Mutating a nanobody against a DUF7768 domain-containing protein

The nanobody covers a helical surface of its target, a DUF7768 domain-containing protein, where exposed aromatic and aliphatic side chains lie alongside polar and acidic ones. Every structure and outcome here is a computed prediction, untested by experiment.

Target sequence: MKKVYICSPYRPTGQNPEAERKRNVEKAQTACRLAIDAGYLPLAPHLYFTQMLNDDELFERFLGMAYGSLWLDEADEMWVIGTELSDGMKQELEYARKKNIPVTMKKV

Starting binder: EVQLVESGGGQVETGGSLRLSCQASGSLSSILFVAWFRQRPGKEREFVATILIRYGYTTYGSSVKGRFTISRDNAKSTVYLQMNSLKPEDTAVYYCYALQGARQSWGQGTQVTVSS

Predicted starting complex, target first:
């Protein structure tokens, strides 16, 4: 079964951070459902590690990012959700390109 | 347990540059990330920069972004902090930090003094 890394925003950037975070989570969940329906195993570290690690605490954020990077190493493909890339998404995309991981842009 | 040794601190004039080194006692490949922190006189320890060893992904504190660059040399098991355009407010003891699995390690610190 092919594994697809879901590259999408998590951290809010605007004036309404709680609503933005909720919207970002919903988009990531929708992308994971599209992956399941297409026969993929979705990998979404930002949906998973933020449940156990406080992304607002510096060391916990770095730990979550480090674990997420190990999941990216296991991916066969990457789906980039949306057209505006956060700094974290840009670095994930750069890494995927270096590893020659196929990248697909998806809208949800 | 990884041992960390900082070096490269010293005294420099405003606008000058210094490069700090953090040498690890083993391969960097077992380390999740390395970070630099600093403690300014009378202040609490604050984040400066970090690098995720596997990716080379870097993040900077807002007060140093654009002036400082963190990097690594896996062959030398060393992480560097290049500090440019130094200001008196950069005067601090700089500490190297590593997370290896669940184990945290701190260096003993190196003094950086930026004179007016």
């Amino acid at each position: 079964m092919k594994k697809v890394y879901i590259c999408s925003p998590y951290r809010p950037t605007g004036q309404n951070p709680e609503a933005e975070r909720k919207r970002n989570v919903e988009k990531a969940q929708t992308a994971c459902r599209l992956a399941i329906d297409a026969g993929y195993l979705p990998l979404a570290p930002h949906l998973y590690f933020t449940q156990m690690l406080n992304d607002d605490e510096l060391f916990e954020r770095f730990l979550g990012m480090a674990y997420g990077s190990l999941w990216l190493d296991e991916a066969d493909e990457m789906w980039v959700i949306g057209t505006e890339l956060s700094d974290g998404m840009k670095q994930e995309l750069e890494y995927a390109r270096k590893k020659n991981i196929p990248v697909t842009m998806k809208k949800v | 347990e990884v041992q960390l040794v900082e070096s490269g601190g010293g005294q420099v004039e405003t606008g000058g540059s210094l490069r700090l080194s953090c040498q690890a006692s083993g391969s960097l490949s077992s380390i999740l990330f390395v970070a630099w922190f600093r403690q300014r006189p009378g202040k609490e320890r604050e984040f400066v920069a970090t690098i995720l060893i596997r990716y080379g992904y870097t993040t900077y504190g807002s007060s140093v972004k654009g002036r400082f660059t963190i990097s690594r040399d896996n062959a030398k098991s060393t992480v560097y902090l290049q500090m440019n355009s130094l200001k008196p407010e950069d005067t601090a003891v700089y500490y190297c930090y590593a997370l290896q699995g669940a184990r945290q390690s701190w260096g003993q610190g190196t003094q950086v003094t930026v004179s007016s």

Residues are numbered sequentially along each chain, without an antibody numbering scheme. At the start, the binder's framework and CDR3 cover target Leu58 and Phe59, CDR1 meets target Phe62 and Ala66, and CDR2 stretches from Phe62 to Tyr95. Each step mutates the parent sequence, meaning the best design so far, and is judged against it.

1. The first step combines L32F in CDR1 with L52I and Y57Q in CDR2. Both leucines rest against target Ala66, while binder Tyr57 contacts target Met65 and Gln91. When you put these mutations into the binder, predicted affinity falls. The variant cannot be placed reliably on the target, so no single mutation can be blamed, and the parent sequence stays.

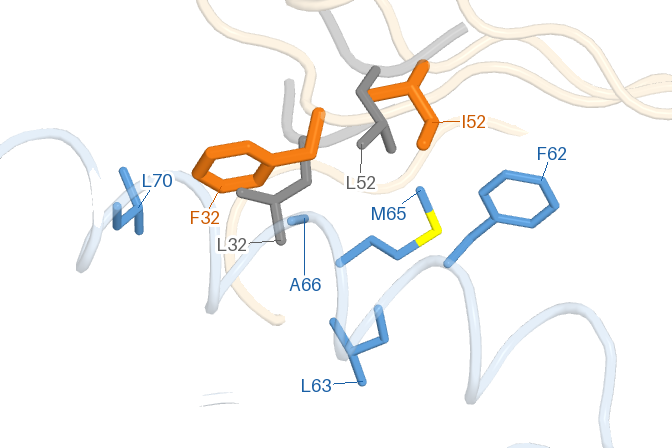
L32F and L52I near target Phe62, Met65 and Ala66, with old side chains in gray, new ones in orange and target residues in blue. Only one of the repeated predictions is pictured each time, with dashes for its possible hydrogen bonds; the text follows the consensus of the predictions, so the two can differ.

2. Y55I replaces a CDR2 tyrosine lying against target Ser69, Leu72 and Tyr95. Put simply, the modelled binder sticks far more tightly, and Y55I is carried forward. Ile55 keeps Ser69 and Tyr95 but gives up Leu72. Nearby, binder Tyr57 reaches target Gly88, and the backbone of binder Thr58 hydrogen-bonds to target Gln91. The smaller side chain may let the loop settle closer.

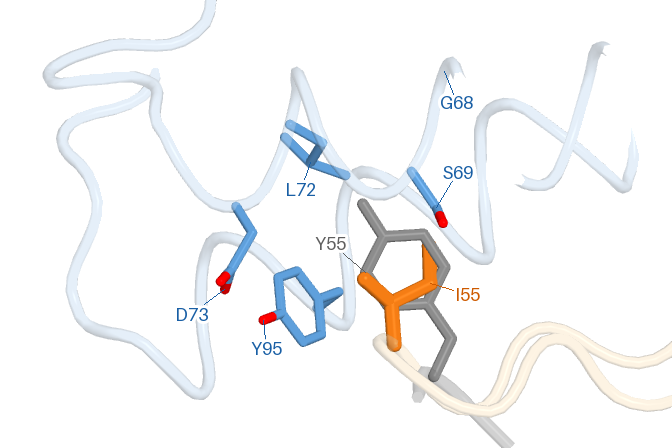
Y55I beside target Ser69, Leu72, Asp73 and Tyr95.

3. L52Y, I55H and Y57E all alter CDR2. Binder Leu52 touches target Met65 and Ala66, Ile55 touches Ser69 and Tyr95, and Tyr57 touches Met65, Gly88 and Gln91. The trio is expected to weaken binding greatly and is dropped. No dependable binding geometry emerges. Making the loop more polar in several places may be costly, but the individual effects are unknown.

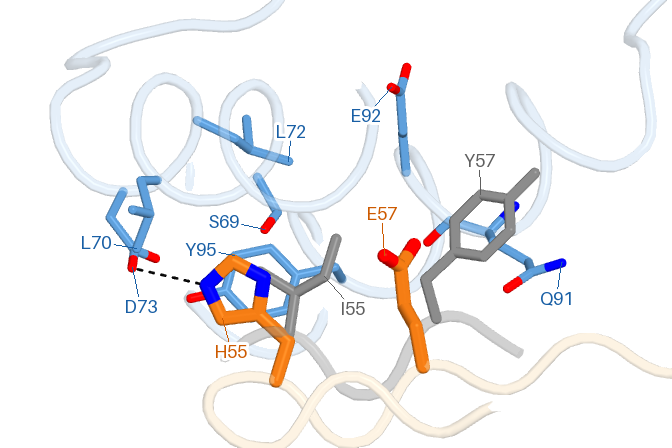
I55H and Y57E among target Ser69, Asp73, Gln91, Glu92 and Tyr95.

4. G56R puts a long, positive side chain on a CDR2 glycine that only grazes target Gln91. This variant is predicted to bind less tightly than the parent sequence, which stays. Arg56 lands near target Lys98, where like charges could repel. Elsewhere, binder Leu32 gains contact with target Ala66, while binder Phe37 loses target Leu58.

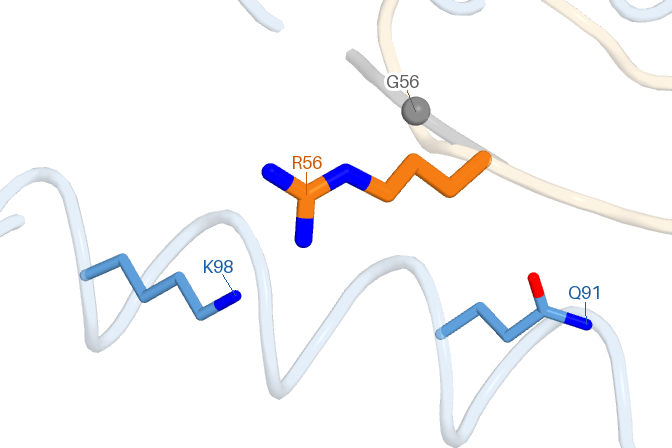
G56R with target Gln91 and Lys98.

5. L52N swaps the leucine covering target Met65 and Ala66 for a polar residue of similar size. The model suggests that affinity ends up lower, so leucine stays. Asn52 hydrogen-bonds to target Ser69 but loses the nonpolar packing, and binder Leu32 moves against Ala66. A hydrogen bond is apparently poor payment for uncovering a hydrophobic patch.

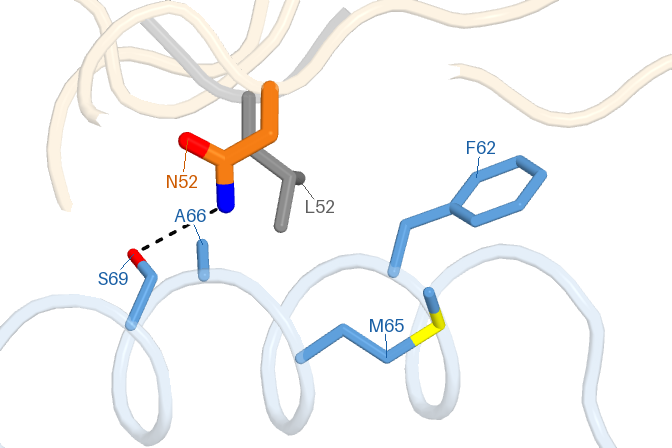
L52N near target Met65, Ala66 and Ser69.

6. L52I, now alone, moves the branch point of that same side chain over target Met65 and Ala66. Little effect on affinity is expected, and the parent sequence is kept. Ile52 holds both contacts, while binder Leu32 gains target Ala66 and binder Phe33 gains target Phe59. Nonpolar character seems to matter more here than exact branching.

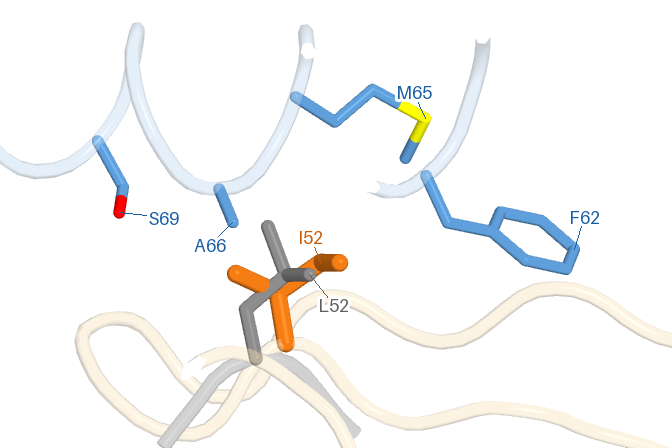
L52I against target Phe62, Met65 and Ala66.

7. L32E charges a CDR1 position that, in this parent sequence, only brushes target Leu63, Ala66, Tyr67 and Leu70. When you put it into the binder, computed affinity falls, and the mutation is discarded. Glu32 keeps just a faint touch on Ala66, although binder Arg54 gains target Ser69. A carboxylate probably suits these greasy surroundings poorly.

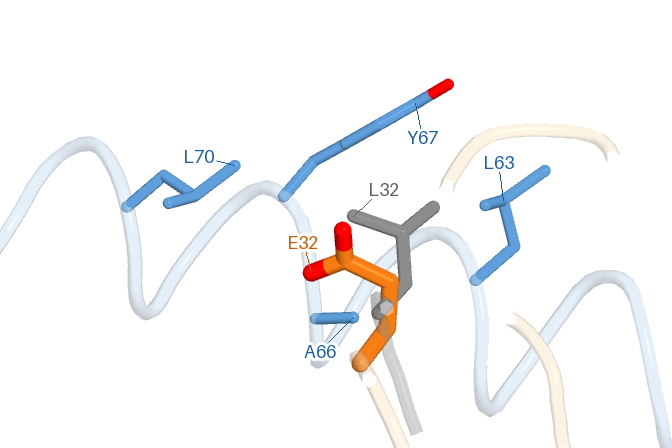
L32E facing target Leu63, Ala66, Tyr67 and Leu70.

8. G56N tries a neutral amide at the glycine that skims target Gln91. Put simply, the binder is predicted to stick less tightly, so glycine remains. Asn56 is just as loosely associated with Gln91, and binder Leu32 gains target Ala66. The contacts do not explain the loss, and charge repulsion cannot account for it.

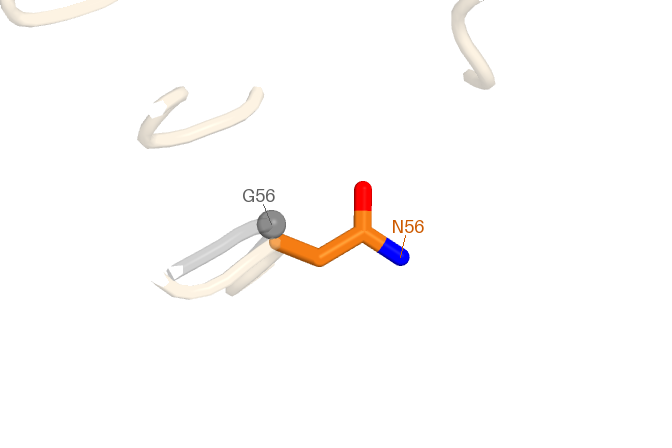
G56N, with no target residue close enough to be drawn.

9. G56L offers a hydrophobic side chain at the same spot near target Gln91. It is expected to weaken binding and is set aside. Leu56 makes only glancing contact with target Gln91 and Lys98. Since charged, polar and nonpolar replacements all lose, the loop may need a backbone shape that glycine adopts most easily.

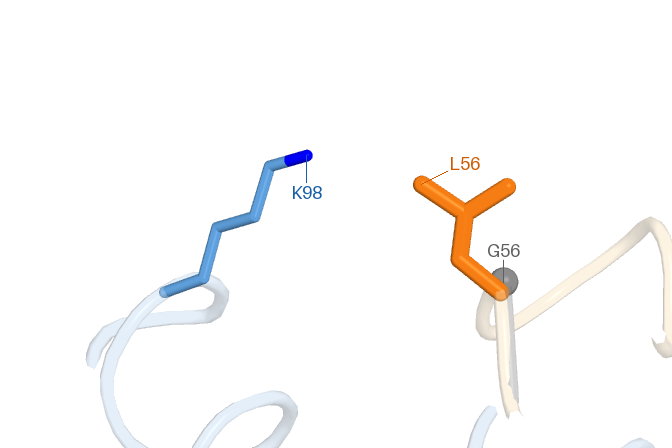
G56L with target Lys98.

10. L32S shortens the leucine sitting loosely over target Leu63, Ala66, Tyr67 and Leu70. The variant binds far less tightly than the parent sequence in the prediction, and leucine is retained. Ser32 merely grazes Ala66. Together with L32E, this suggests that even loose hydrophobic cover matters, or that leucine supports the shape of CDR1.

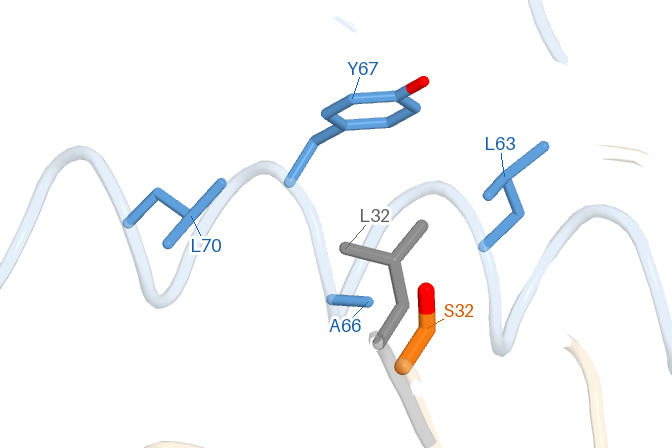
L32S near target Leu63, Ala66, Tyr67 and Leu70.

11. Y57D replaces the ring contacting target Met65, Gly88 and Gln91 with a short acid. The model suggests that affinity stays about where it was, so the parent sequence is unchanged. Asp57 keeps Gln91, loses the others and sits near the like charge of target Glu92. The contacts do not explain this tolerance, but tyrosine appears dispensable in this background.

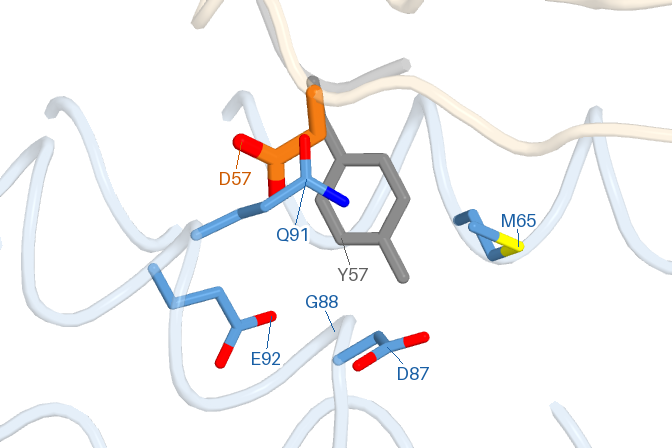
Y57D among target Met65, Gly88, Gln91 and Glu92.

12. L52F and I55Q in CDR2 arrive with L99K in CDR3. Binder Leu52 covers target Met65 and Ala66, Ile55 meets Ser69 and Tyr95, and Leu99 hardly reaches Leu63. The predicted effect on affinity is beneficial, and all three are carried forward. Phe52 adds target Phe62 to its contacts. Gln55 keeps the isoleucine's partners and hydrogen-bonds to target Asp73 and to Ser69, including its backbone. Lys99 stays peripheral, while binder Tyr57 shifts from target Met65 and Gly88 to Ser69 and Tyr95. Wider aromatic packing and new hydrogen bonds are plausible causes, though neither is isolated.

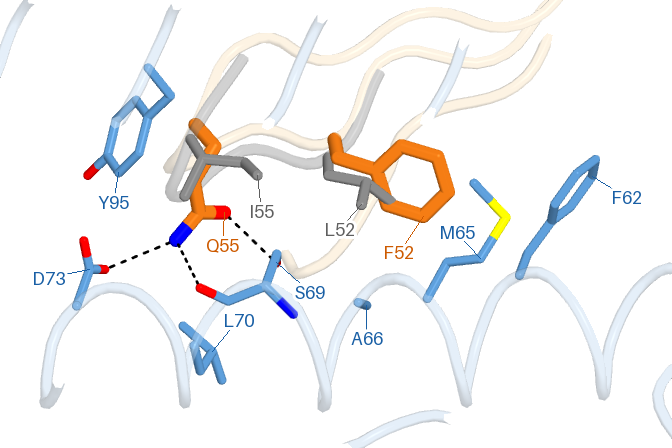
L52F and I55Q with target Phe62, Met65, Ala66, Ser69, Asp73 and Tyr95.

13. F33S removes the CDR1 ring that leans on target Phe62. When you put this mutation into the binder, predicted affinity falls sharply, and it is rejected. The model no longer settles on a binding arrangement, suggesting that this aromatic pairing helps anchor the interface.

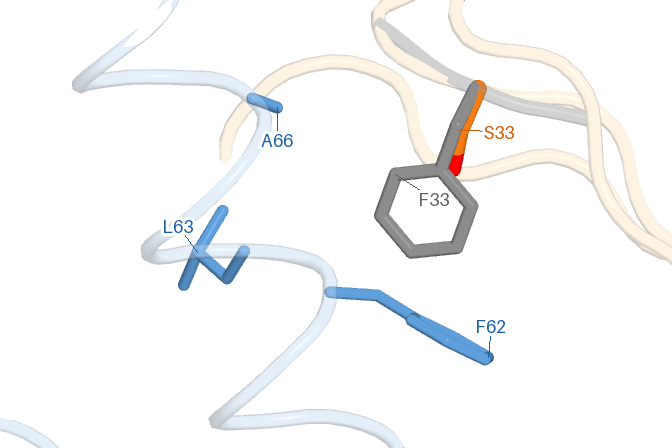
F33S laid onto the earlier design's pose, near target Phe62, Leu63 and Ala66.

14. F33W, F52W and R54S enlarge two rings and remove a charge. Both phenylalanines contact target Phe62, with Phe52 also covering Met65 and Ala66, while binder Arg54 touches target Leu70 and forms a salt bridge with Asp73. Put simply, the computed binder sticks far less tightly, and the parent sequence stays. Its placement is too uncertain to read. Crowding, the missing salt bridge or both could be responsible.

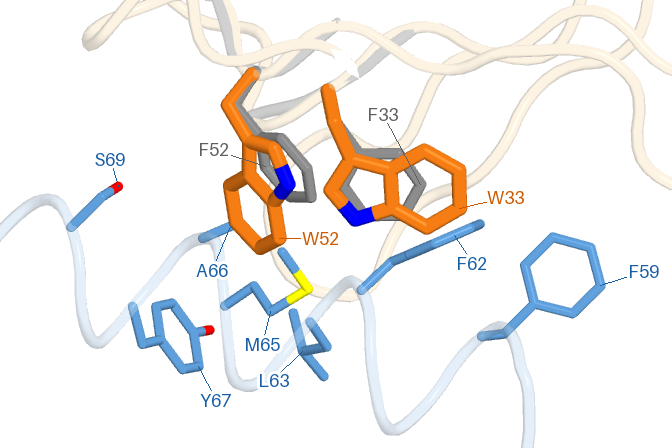
F33W and F52W laid onto the earlier design's pose, around target Phe62, Met65 and Ala66.

15. Y57F deletes the hydroxyl from a ring now lying against target Ser69, Gln91, Glu92 and Tyr95. It is expected to improve binding and joins the parent sequence. Phe57 keeps those partners and adds target Leu72. In the ring's shifted position, losing the hydroxyl may allow a closer nonpolar fit, which need not have mattered when aspartate was tried.

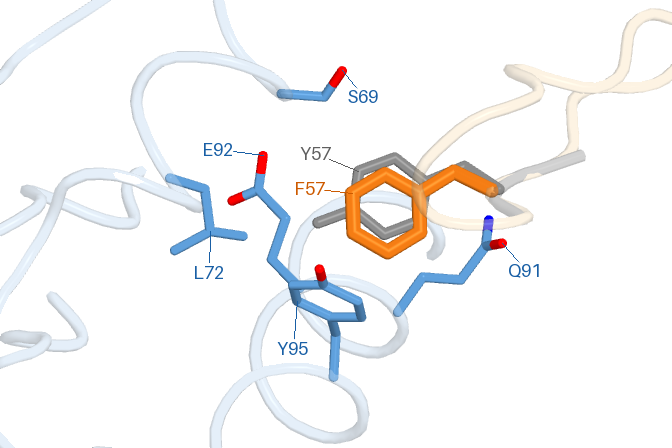
Y57F among target Ser69, Leu72, Gln91, Glu92 and Tyr95.

16. T50L enlarges a CDR2 residue that touches target Phe62. The variant is predicted to bind about as tightly as the parent sequence, so threonine stays. Leu50 contacts Phe62, but binder Phe52 loses it, so one contact may simply displace another.

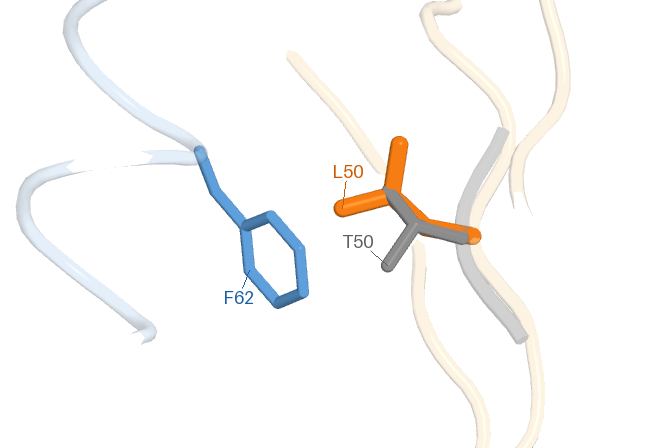
T50L beside target Phe62.

17. F33Y, G56F and F57N come together. Binder Phe33 rests on target Phe62, Gly56 skims Gln91, and Phe57 contacts Ser69, Leu72, Gln91, Glu92 and Tyr95. The model suggests that affinity ends up far lower, and the set is dropped. No trustworthy complex results. Losing glycine is costly in earlier steps, but any of these mutations could contribute.

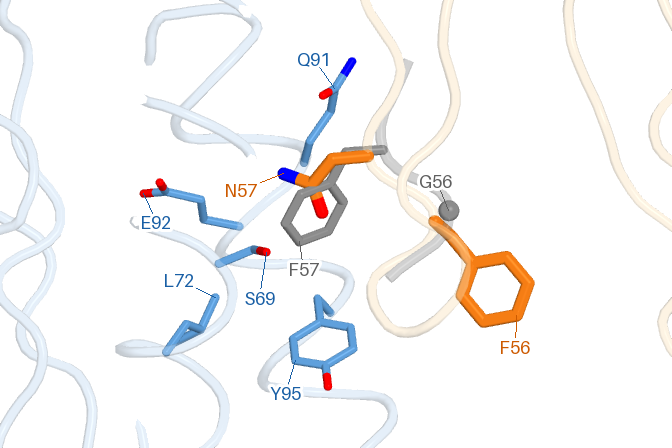
G56F and F57N near target Ser69, Leu72, Gln91, Glu92 and Tyr95.

The best design is the one from step 15, carrying L52F, Y55Q, Y57F and L99K. It is predicted to bind far more tightly than the starting binder, with a confidently modelled interface.

Final binder: EVQLVESGGGQVETGGSLRLSCQASGSLSSILFVAWFRQRPGKEREFVATIFIRQGFTTYGSSVKGRFTISRDNAKSTVYLQMNSLKPEDTAVYYCYAKQGARQSWGQGTQVTVSS

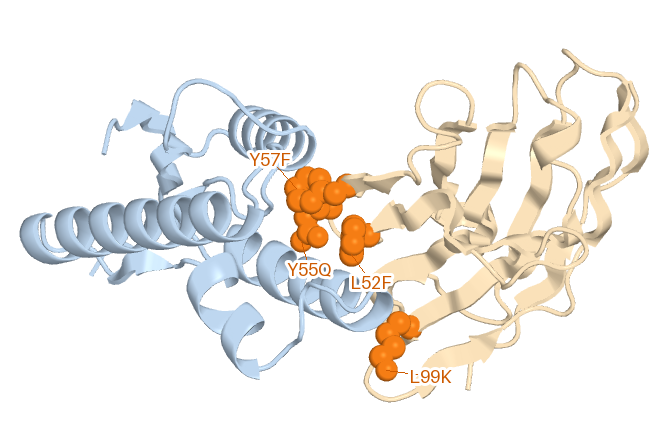
The whole final complex, with the target in pale blue, the binder in pale orange and side chains that differ from the start as orange spheres.

The predictions favor a binder that covers the target's hydrophobic Leu58, Phe59 and Phe62 with rings. Binder Phe37, Phe47, Tyr97 and Trp106 do so without having been mutated, and Phe33 appears especially important. Position 52 prefers a nonpolar side chain over target Met65 and Ala66, and position 32 does best with leucine among the residues tried.

Toward the polar side, the predictions favor something smaller than tyrosine at binder position 55, glycine at 56 and phenylalanine at 57. In the final model, binder Gln55 hydrogen-bonds to target Ser69 and Asp73, the Thr58 backbone bonds to target Gln91, and binder Arg54 and Lys65 form salt bridges with target Asp73 and Asp87, respectively. The changes to avoid are polar replacements at binder positions 32 and 52, loss of the ring at 33, and added side chains at 56.